# Mutating a minibinder against a DUF3006 domain protein

The target, a DUF3006 domain-containing protein from Bacillaceae: MVKGVLDRIVDQHKAVILVESLGKEFVIDTAQLPLTSIEGTWFIIKMEGNTIKSIDIDHEQTSNAKQSIAEKMQKLRGNKKSSRFKRGER

The starting 78-residue minibinder: SEEERRRRKRELSGQIKAVLKAIRAVAEKAGNPDNMPVVTLLFRDLEEAGDGATIEELEEALAVYRKFLEEQKEEAAQ

Structure prediction before any mutation:
């Protein structure tokens, strides 16, 4: 089994999955993705040769990645929910 | 003067962009995918601020982002 991440969706229906352990990208139909998949979702992927046998959400790694990003943003934004900067208004 | 303030803001903004580019480069080299969206969001924060950001805010952000860059360089070296 290998892990991959949903890098991007192209042409409205093709999902590009990055699998670092194989050093390659897979392009599959978005219909093959688990229902709640969005860009940045991590998957546990079972391979049979060069073919994806199954793809399931890695909930733990997806949650850990979201938490890691949120923690970094909180530190970098000074514990604000949004930007450190005042916006130009009007 | 107002012209001096605008010049200082442009200088600080340029320095922030350079630091963010450096953080992105370290993340790509080290294979740390979580830092890619972090950098994207921080670029967006700066762009959305435009002329609204104060010199104090820009100086504080620059210091914080530089510290983060150094931390990421240390992690990548291990």
């Amino acid at each position: 089994m290998v892990k991959g991440v949903l890098d991007r969706i192209v042409d409205q229906h093709k999902a590009v999955i990055l699998v670092e352990s194989l050093g390659k990208e897979f392009v599959i139909d978005t219909a093959q993705l688990p229902l709640t998949s969005i860009e940045g979702t991590w998957f546990i992927i079972k391979m049979e040769g060069n073919t994806i046998k199954s793809i399931d959400i890695d909930h733990e790694q997806t949650s850990n990645a979201k938490q890691s990003i949120a923690e970094k943003m909180q530190k970098l934004r000074g514990n604000k929910k949004s930007s450190r900067f005042k916006r130009g208004e009007r | 003067s107002e012209e001096e303030r605008r010049r200082r803001k442009r200088e600080l903004s340029g320095q922030i962009k350079a630091v963010l580019k450096a953080i992105r480069a370290v993340a790509e080299k080290a294979g740390n995918p979580d830092n890619m969206p972090v950098v994207t969001l921080l670029f967006r924060d700066l762009e959305e601020a435009g002329d609204g950001a104060t010199i104090e805010e820009l100086e504080e952000a620059l210091a914080v982002y530089r510290k983060f860059l150094e931390e990421q360089k240390e992690e990548a070296a291990q």

The target site combined a helical stretch (Ala65 to Arg77), strand residues including Asp7 and Trp42, and loop residues including Glu39 and Ser82 to Arg87. The binder initially met it mainly through helices 2 and 3. All structures and outcomes here came from prediction, and real binding may differ.

Every mutation was in the binder, and each trial was made from, and compared with, the best design so far.

## Trial 1: Glu60 to Tyr, Phe68 to Ser

This helix 3 pair ranked far worse, with no reliable pose. Glu60 had grazed target Arg84, and Phe68 had packed against target Leu76. Losing either the acid or the ring could have been responsible.

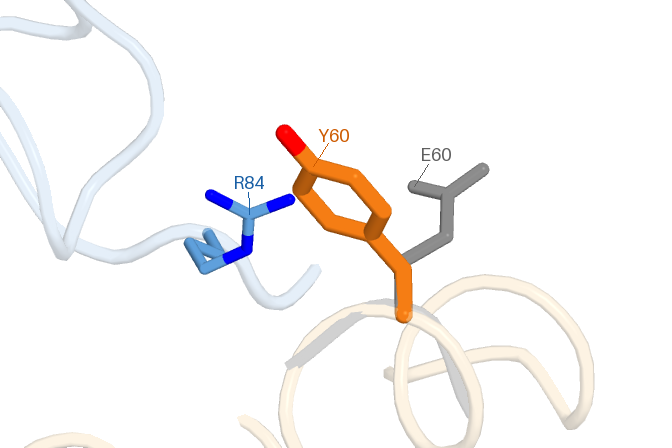
Glu60 to Tyr near target Arg84, overlaid on the earlier pose, with the old side chain gray, the new one orange and target residues blue. The close-ups each come from a single predicted structure, whose polar contacts are dashed; the description keeps to bonds found in a majority of the models.

## Trial 2: Asp34 to Leu, Phe68 to Leu

The variant scored below the starting design. Leu34, in helix 2, still touched target Ala65 and Ile69 but could not make the aspartate's hydrogen bond to target Ser68. Leu68 still reached target Leu76, although binder Tyr65 no longer did.

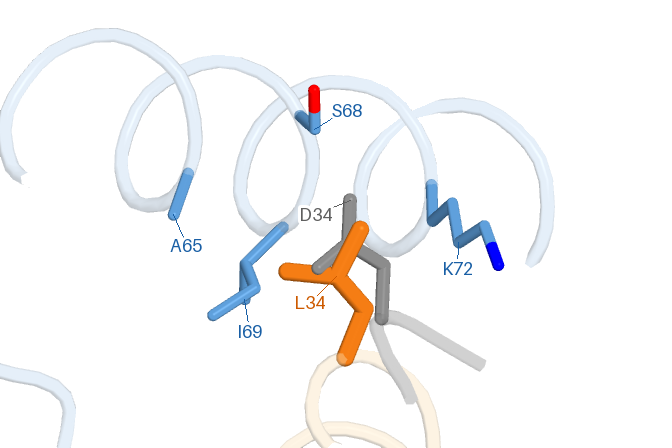
Asp34 to Leu with target Ala65, Ser68, Ile69 and Lys72.

## Trial 3: Leu46 to Val, Ala53 to Val

These mutations ranked far worse and left the pose uncertain. Both original residues had packed against target Phe85, and the backbone of Ala53 had hydrogen-bonded to target Lys86. Branched valine may have crowded the binder's loop at position 53.

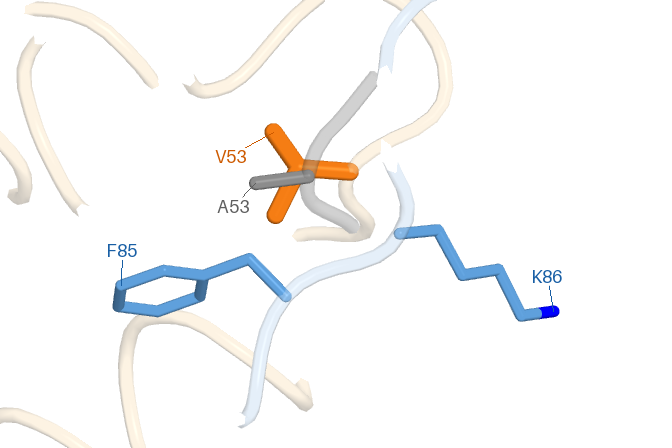
Ala53 to Val, overlaid on the earlier pose, with target Phe85 and Lys86.

## Trial 4: Asn32 to Gln, Glu48 to Ala

Predicted affinity decreased sharply, and no dependable pose emerged. Asn32 had only brushed target Lys72, and Glu48 target Arg87. Such faint contacts did not explain the result.

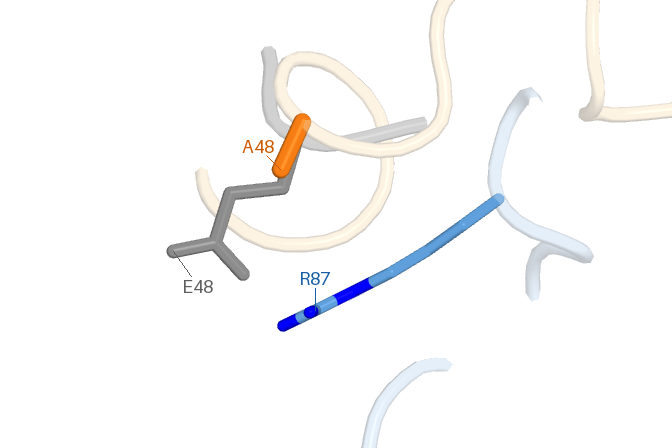
Glu48 to Ala beside target Arg87, overlaid on the earlier pose.

## Trial 5: Phe68 to Tyr

This mutation ranked about level and was not kept. The ring stayed against target Leu76, and its hydroxyl allowed a hydrogen bond to target Lys72. Binder Asn35 lost its bond to that lysine, so the changes may have cancelled.

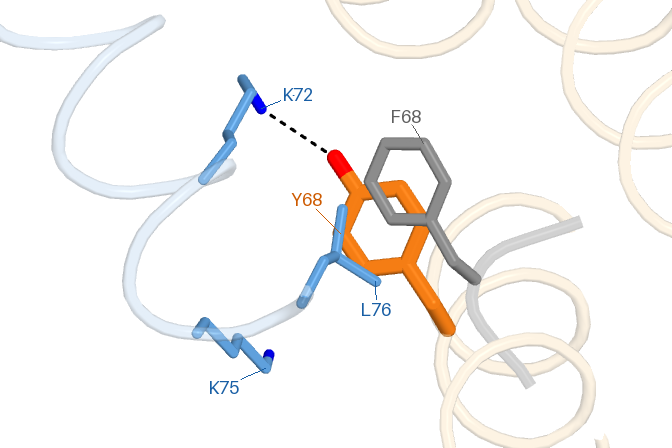
Phe68 to Tyr with target Lys72, Lys75 and Leu76.

## Trial 6: Asp34 to Trp, Ala53 to Val

The pair scored far below the starting design, without a trustworthy pose. Tryptophan put a bulky ring where aspartate had bonded to target Ser68. Val53 had now appeared in two large declines, though never alone.

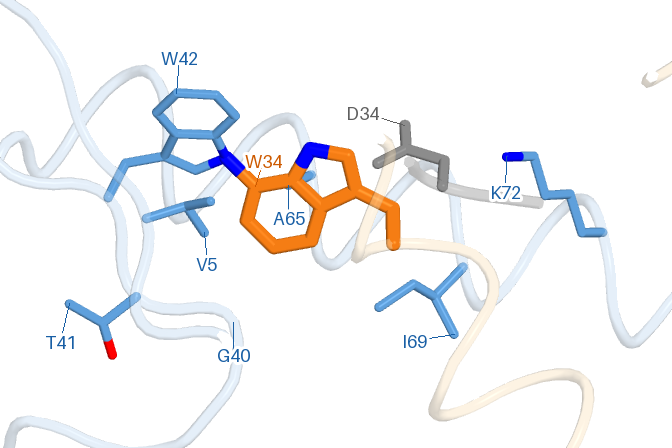
Asp34 to Trp with target residues including Trp42, Ala65 and Ile69.

## Trial 7: Asp45 to Leu, Ala61 to Leu

The ranking was far worse, and the binder could not be placed reliably. Leucine could not replace the salt bridge from Asp45, in helix 2, to target Arg77. It also added bulk in helix 3, where Ala61 had rested against target Phe85.

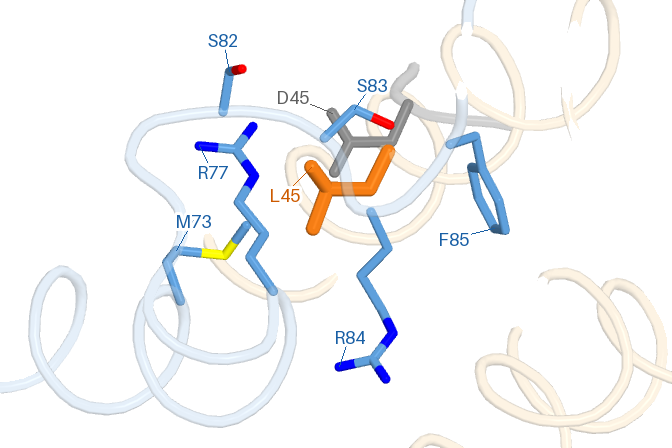
Asp45 to Leu, overlaid on the earlier pose, with target residues including Arg77, Ser83 and Phe85.

## Trial 8: Pro37 to Val, Gly52 to Ser

This variant ranked better and became the best design so far. In helix 2, Pro37 had packed against target Ile69, whereas Val37 also reached target Glu39 and Gly40. Ser52, in a loop, only skimmed target Arg87.

Binder Arg24 gained a salt bridge to target Asp7, despite approaching the like-charged target Arg8. Binder Asp34, Ala49 and Ala53 lost hydrogen bonds. Valine's wider packing plausibly helped, but neither mutation was tested alone.

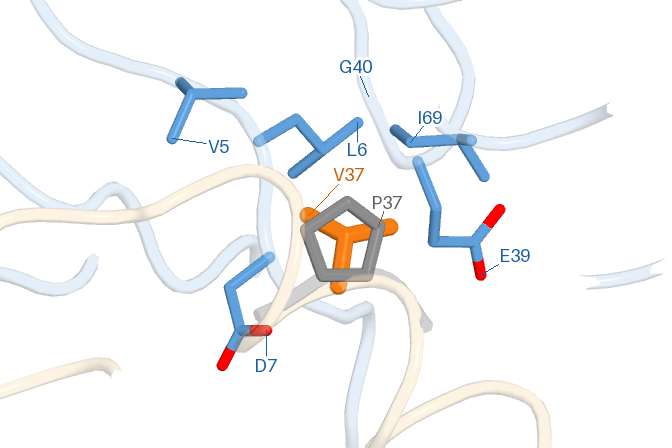
Pro37 to Val, with the old binder overlaid on the new pose, near target Glu39, Gly40 and Ile69.

## Trial 9: Asp45 to Glu, Phe68 to Tyr

Predicted affinity increased, and both mutations were carried forward. The longer Glu45 kept the salt bridge to target Arg77 and contact with target Ser83, but left target Phe85. Tyr68 stayed on target Leu76. Elsewhere, binder Pro33, Asp34 and Val37 gained packing against the target's strands.

Tyr68 alone had been neutral, which pointed toward Glu45, although that test used an earlier design.

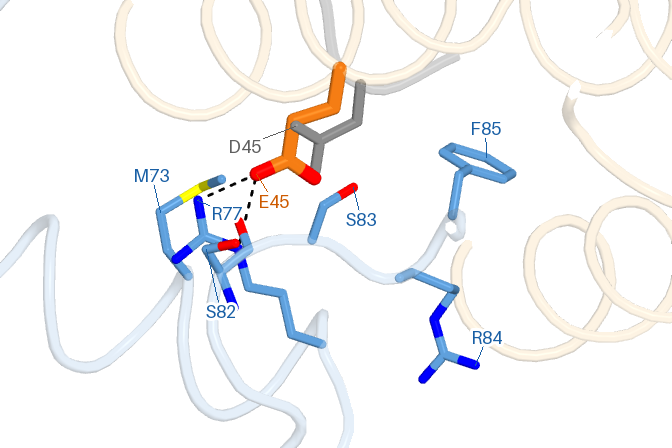
Asp45 to Glu with target residues including Arg77, Ser83 and Phe85.

## Trial 10: Glu28 to Pro, Glu48 to Tyr

This combination ranked far worse and gave no credible pose. Neither glutamate had held a steady target contact, so the interface offered little explanation. Proline may have disrupted helix 1, although both trials that replaced Glu48 had fared badly.

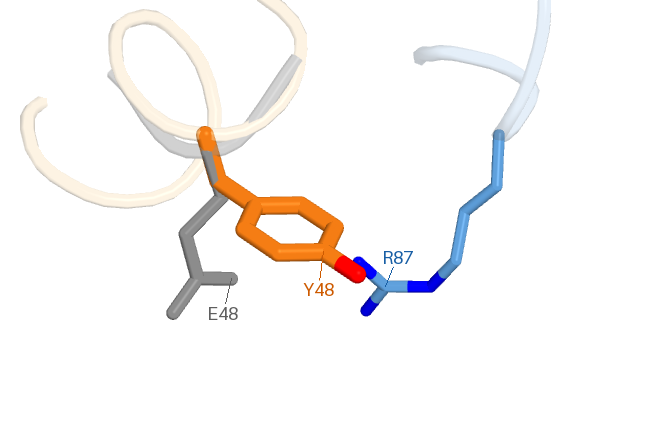
Glu48 to Tyr near target Arg87, overlaid on the earlier pose.

## Trial 11: Ala61 to Met

Methionine scored below alanine. The pose shifted, and Met61 merely grazed target Lys80 instead of packing against target Phe85. Binder Leu46 also lost Phe85. As with Leu61 earlier, the side chain was probably too large for this spot.

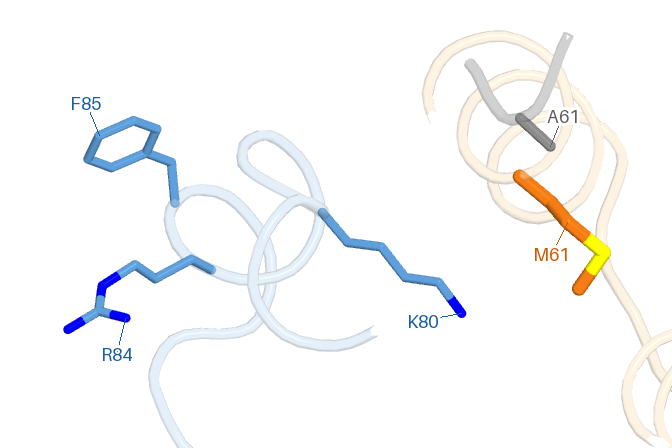
Ala61 to Met with target Lys80, Arg84 and Phe85.

## Trial 12: Ala27 to Ser, Glu57 to Ala

The design ranked worse. Position 27, in helix 1, had no lasting target contact either way, and Ala57, in helix 3, still touched target Phe85. Farther away, binder Asp34 lost its hydrogen bond and packing with target Trp42 while regaining target Ser68. The cause remained unclear.

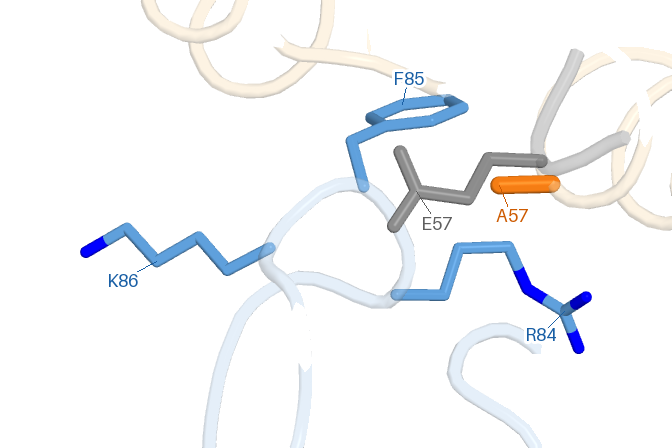
Glu57 to Ala with target Arg84, Phe85 and Lys86.

## Trial 13: Thr40 to Ser

This mutation scored above the best design so far and was kept. Both residues, in helix 2, hydrogen-bonded to and packed against target Asp7. Dropping the methyl group may have eased the hydroxyl's fit, but no new contact accounted for the gain.

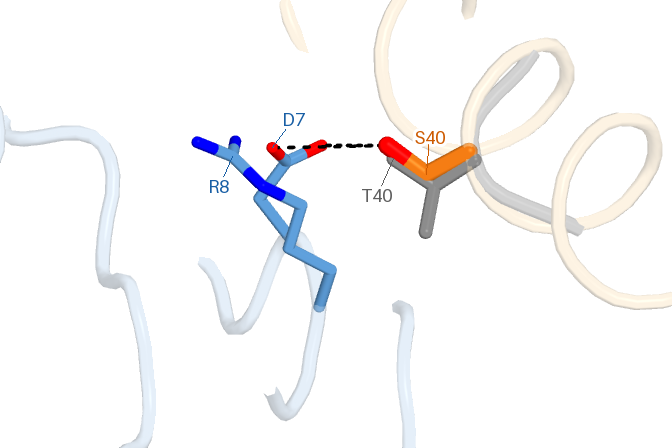
Thr40 to Ser with target Asp7 and Arg8.

## Trial 14: Asp34 to Asn, Leu41 to Asn

Predicted affinity decreased steeply, and the pose became unreliable. Asp34 had hydrogen-bonded to target Trp42, while Leu41, also in helix 2, had packed against target Glu39 and Met73. Losing either the charge or the hydrophobic surface could have mattered.

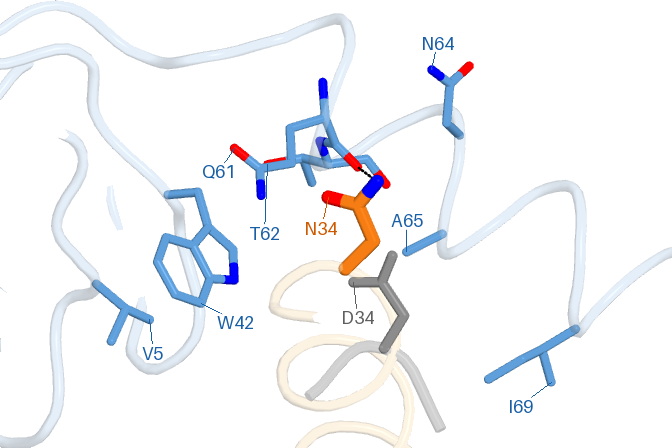
Asp34 to Asn with target residues including Trp42, Ala65 and Ile69.

## Trial 15: Ser40 to Ile, Ala61 to Met

The variant ranked far worse, and its pose moved. Ile40 packed against target Asp7 and Glu39 but lacked a hydroxyl for the hydrogen bond. Met61 lost alanine's contacts with target Arg84 and Phe85. Because Met61 alone had already hurt in an earlier design, isoleucine's share was uncertain.

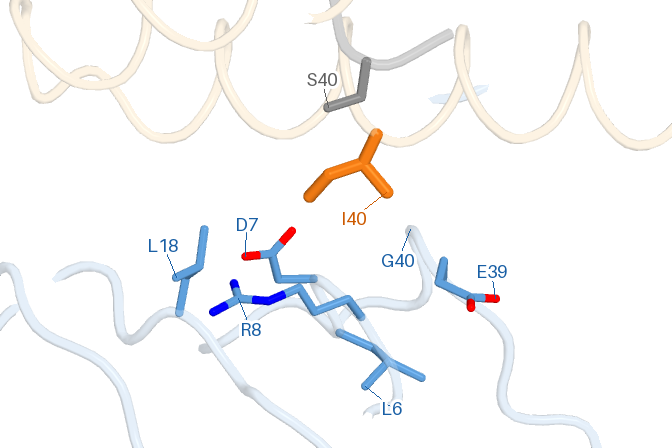
Ser40 to Ile with target residues including Asp7 and Glu39.

## Trial 16: Arg44 to Phe

Phenylalanine scored far below arginine. Arg44, in helix 2, had formed a salt bridge with target Glu39, whereas the uncharged ring found no steady partner. This single mutation suggested that the charge pair mattered greatly.

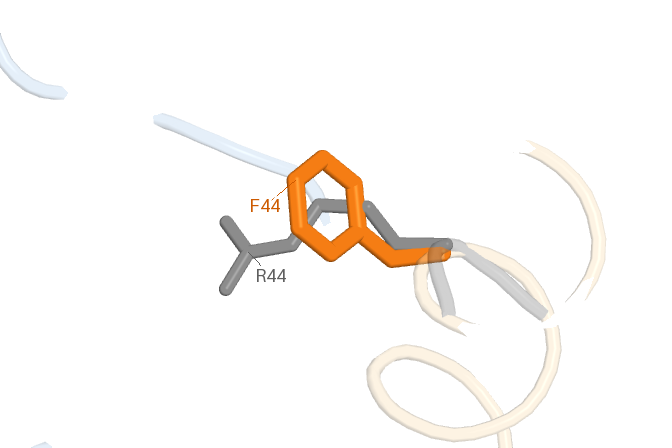
Arg44 to Phe, with the old binder overlaid on the new pose and no target residue close enough to draw.

## Trial 17: Arg44 to Lys, Val64 to Ile

The ranking was essentially unchanged, and neither mutation was kept. Lys44 preserved the salt bridge to target Glu39, consistent with a need for positive charge. Ile64, in helix 3, still touched target Arg84 but lost valine's contact with target Leu76.

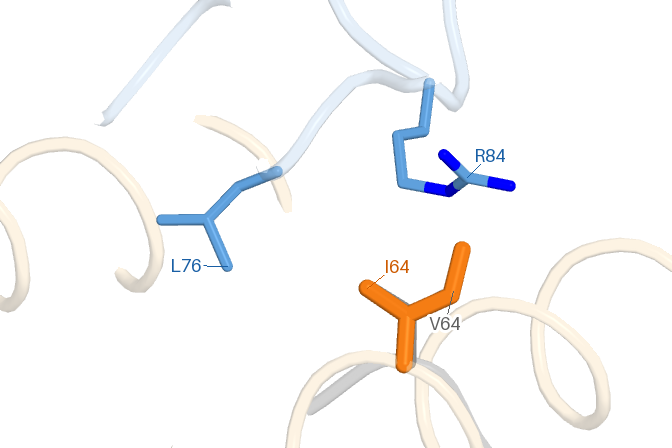
Val64 to Ile with target Leu76 and Arg84.

## Trial 18: Leu46 to Val, Glu71 to Lys

This pair scored about the same and was not adopted. Val46 still packed against target Phe85, making Val53 the likelier cause of the decline in trial 3. Lys71, in helix 3, replaced a salt bridge to target Lys75 with neighbouring like charges, at little apparent cost.

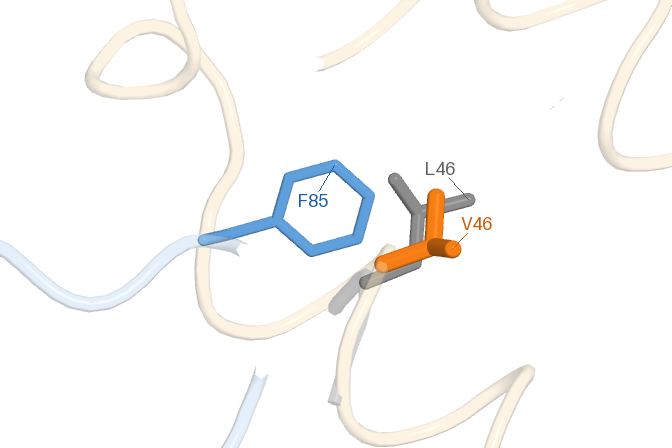
Leu46 to Val with target Phe85.

## The resulting design

The best design overall came from trial 13 and ranked far better than the start, with a confidently predicted interface. It carried Pro37 to Val, Thr40 to Ser, Asp45 to Glu, Gly52 to Ser and Phe68 to Tyr.

Its sequence: SEEERRRRKRELSGQIKAVLKAIRAVAEKAGNPDNMVVVSLLFRELEEAGDSATIEELEEALAVYRKYLEEQKEEAAQ

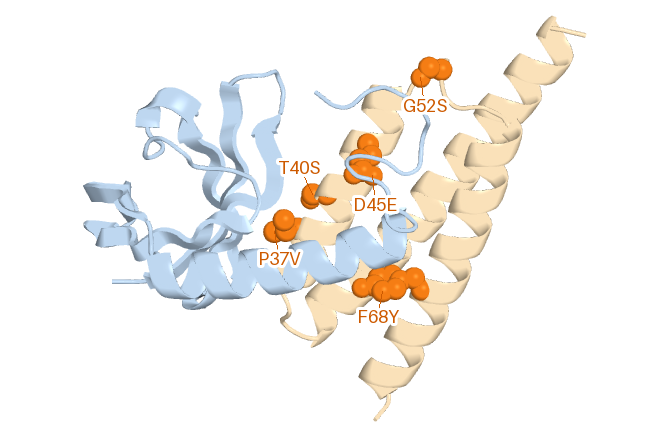
The final complex, with the target pale blue, the binder pale orange and side chains that differ from the start as orange spheres.

## What this target wants from a binder

The predictions favored a helix 2 with matched polar partners: a positive residue at binder position 44 for target Glu39, an acid at 45 for target Arg77, and a small hydroxyl side chain at 40 for target Asp7. Binder Asp34, beside target Trp42, was best retained, though it was never changed alone.

Hydrophobic packing carried much of the remaining interface. Binder Val37, Val38, Leu41 and Leu42 covered target Ile69, Met73 and Leu76, and an aromatic residue at binder position 68 suited target Leu76. Binder Leu46, Ala49, Ala53, Leu58 and Ala61 gathered around target Phe85.

The predictions argued most directly against bulk at binder position 61 and loss of charge at 44. Paired mutations also cautioned against valine at 53, polar residues at 41 and replacing Glu48.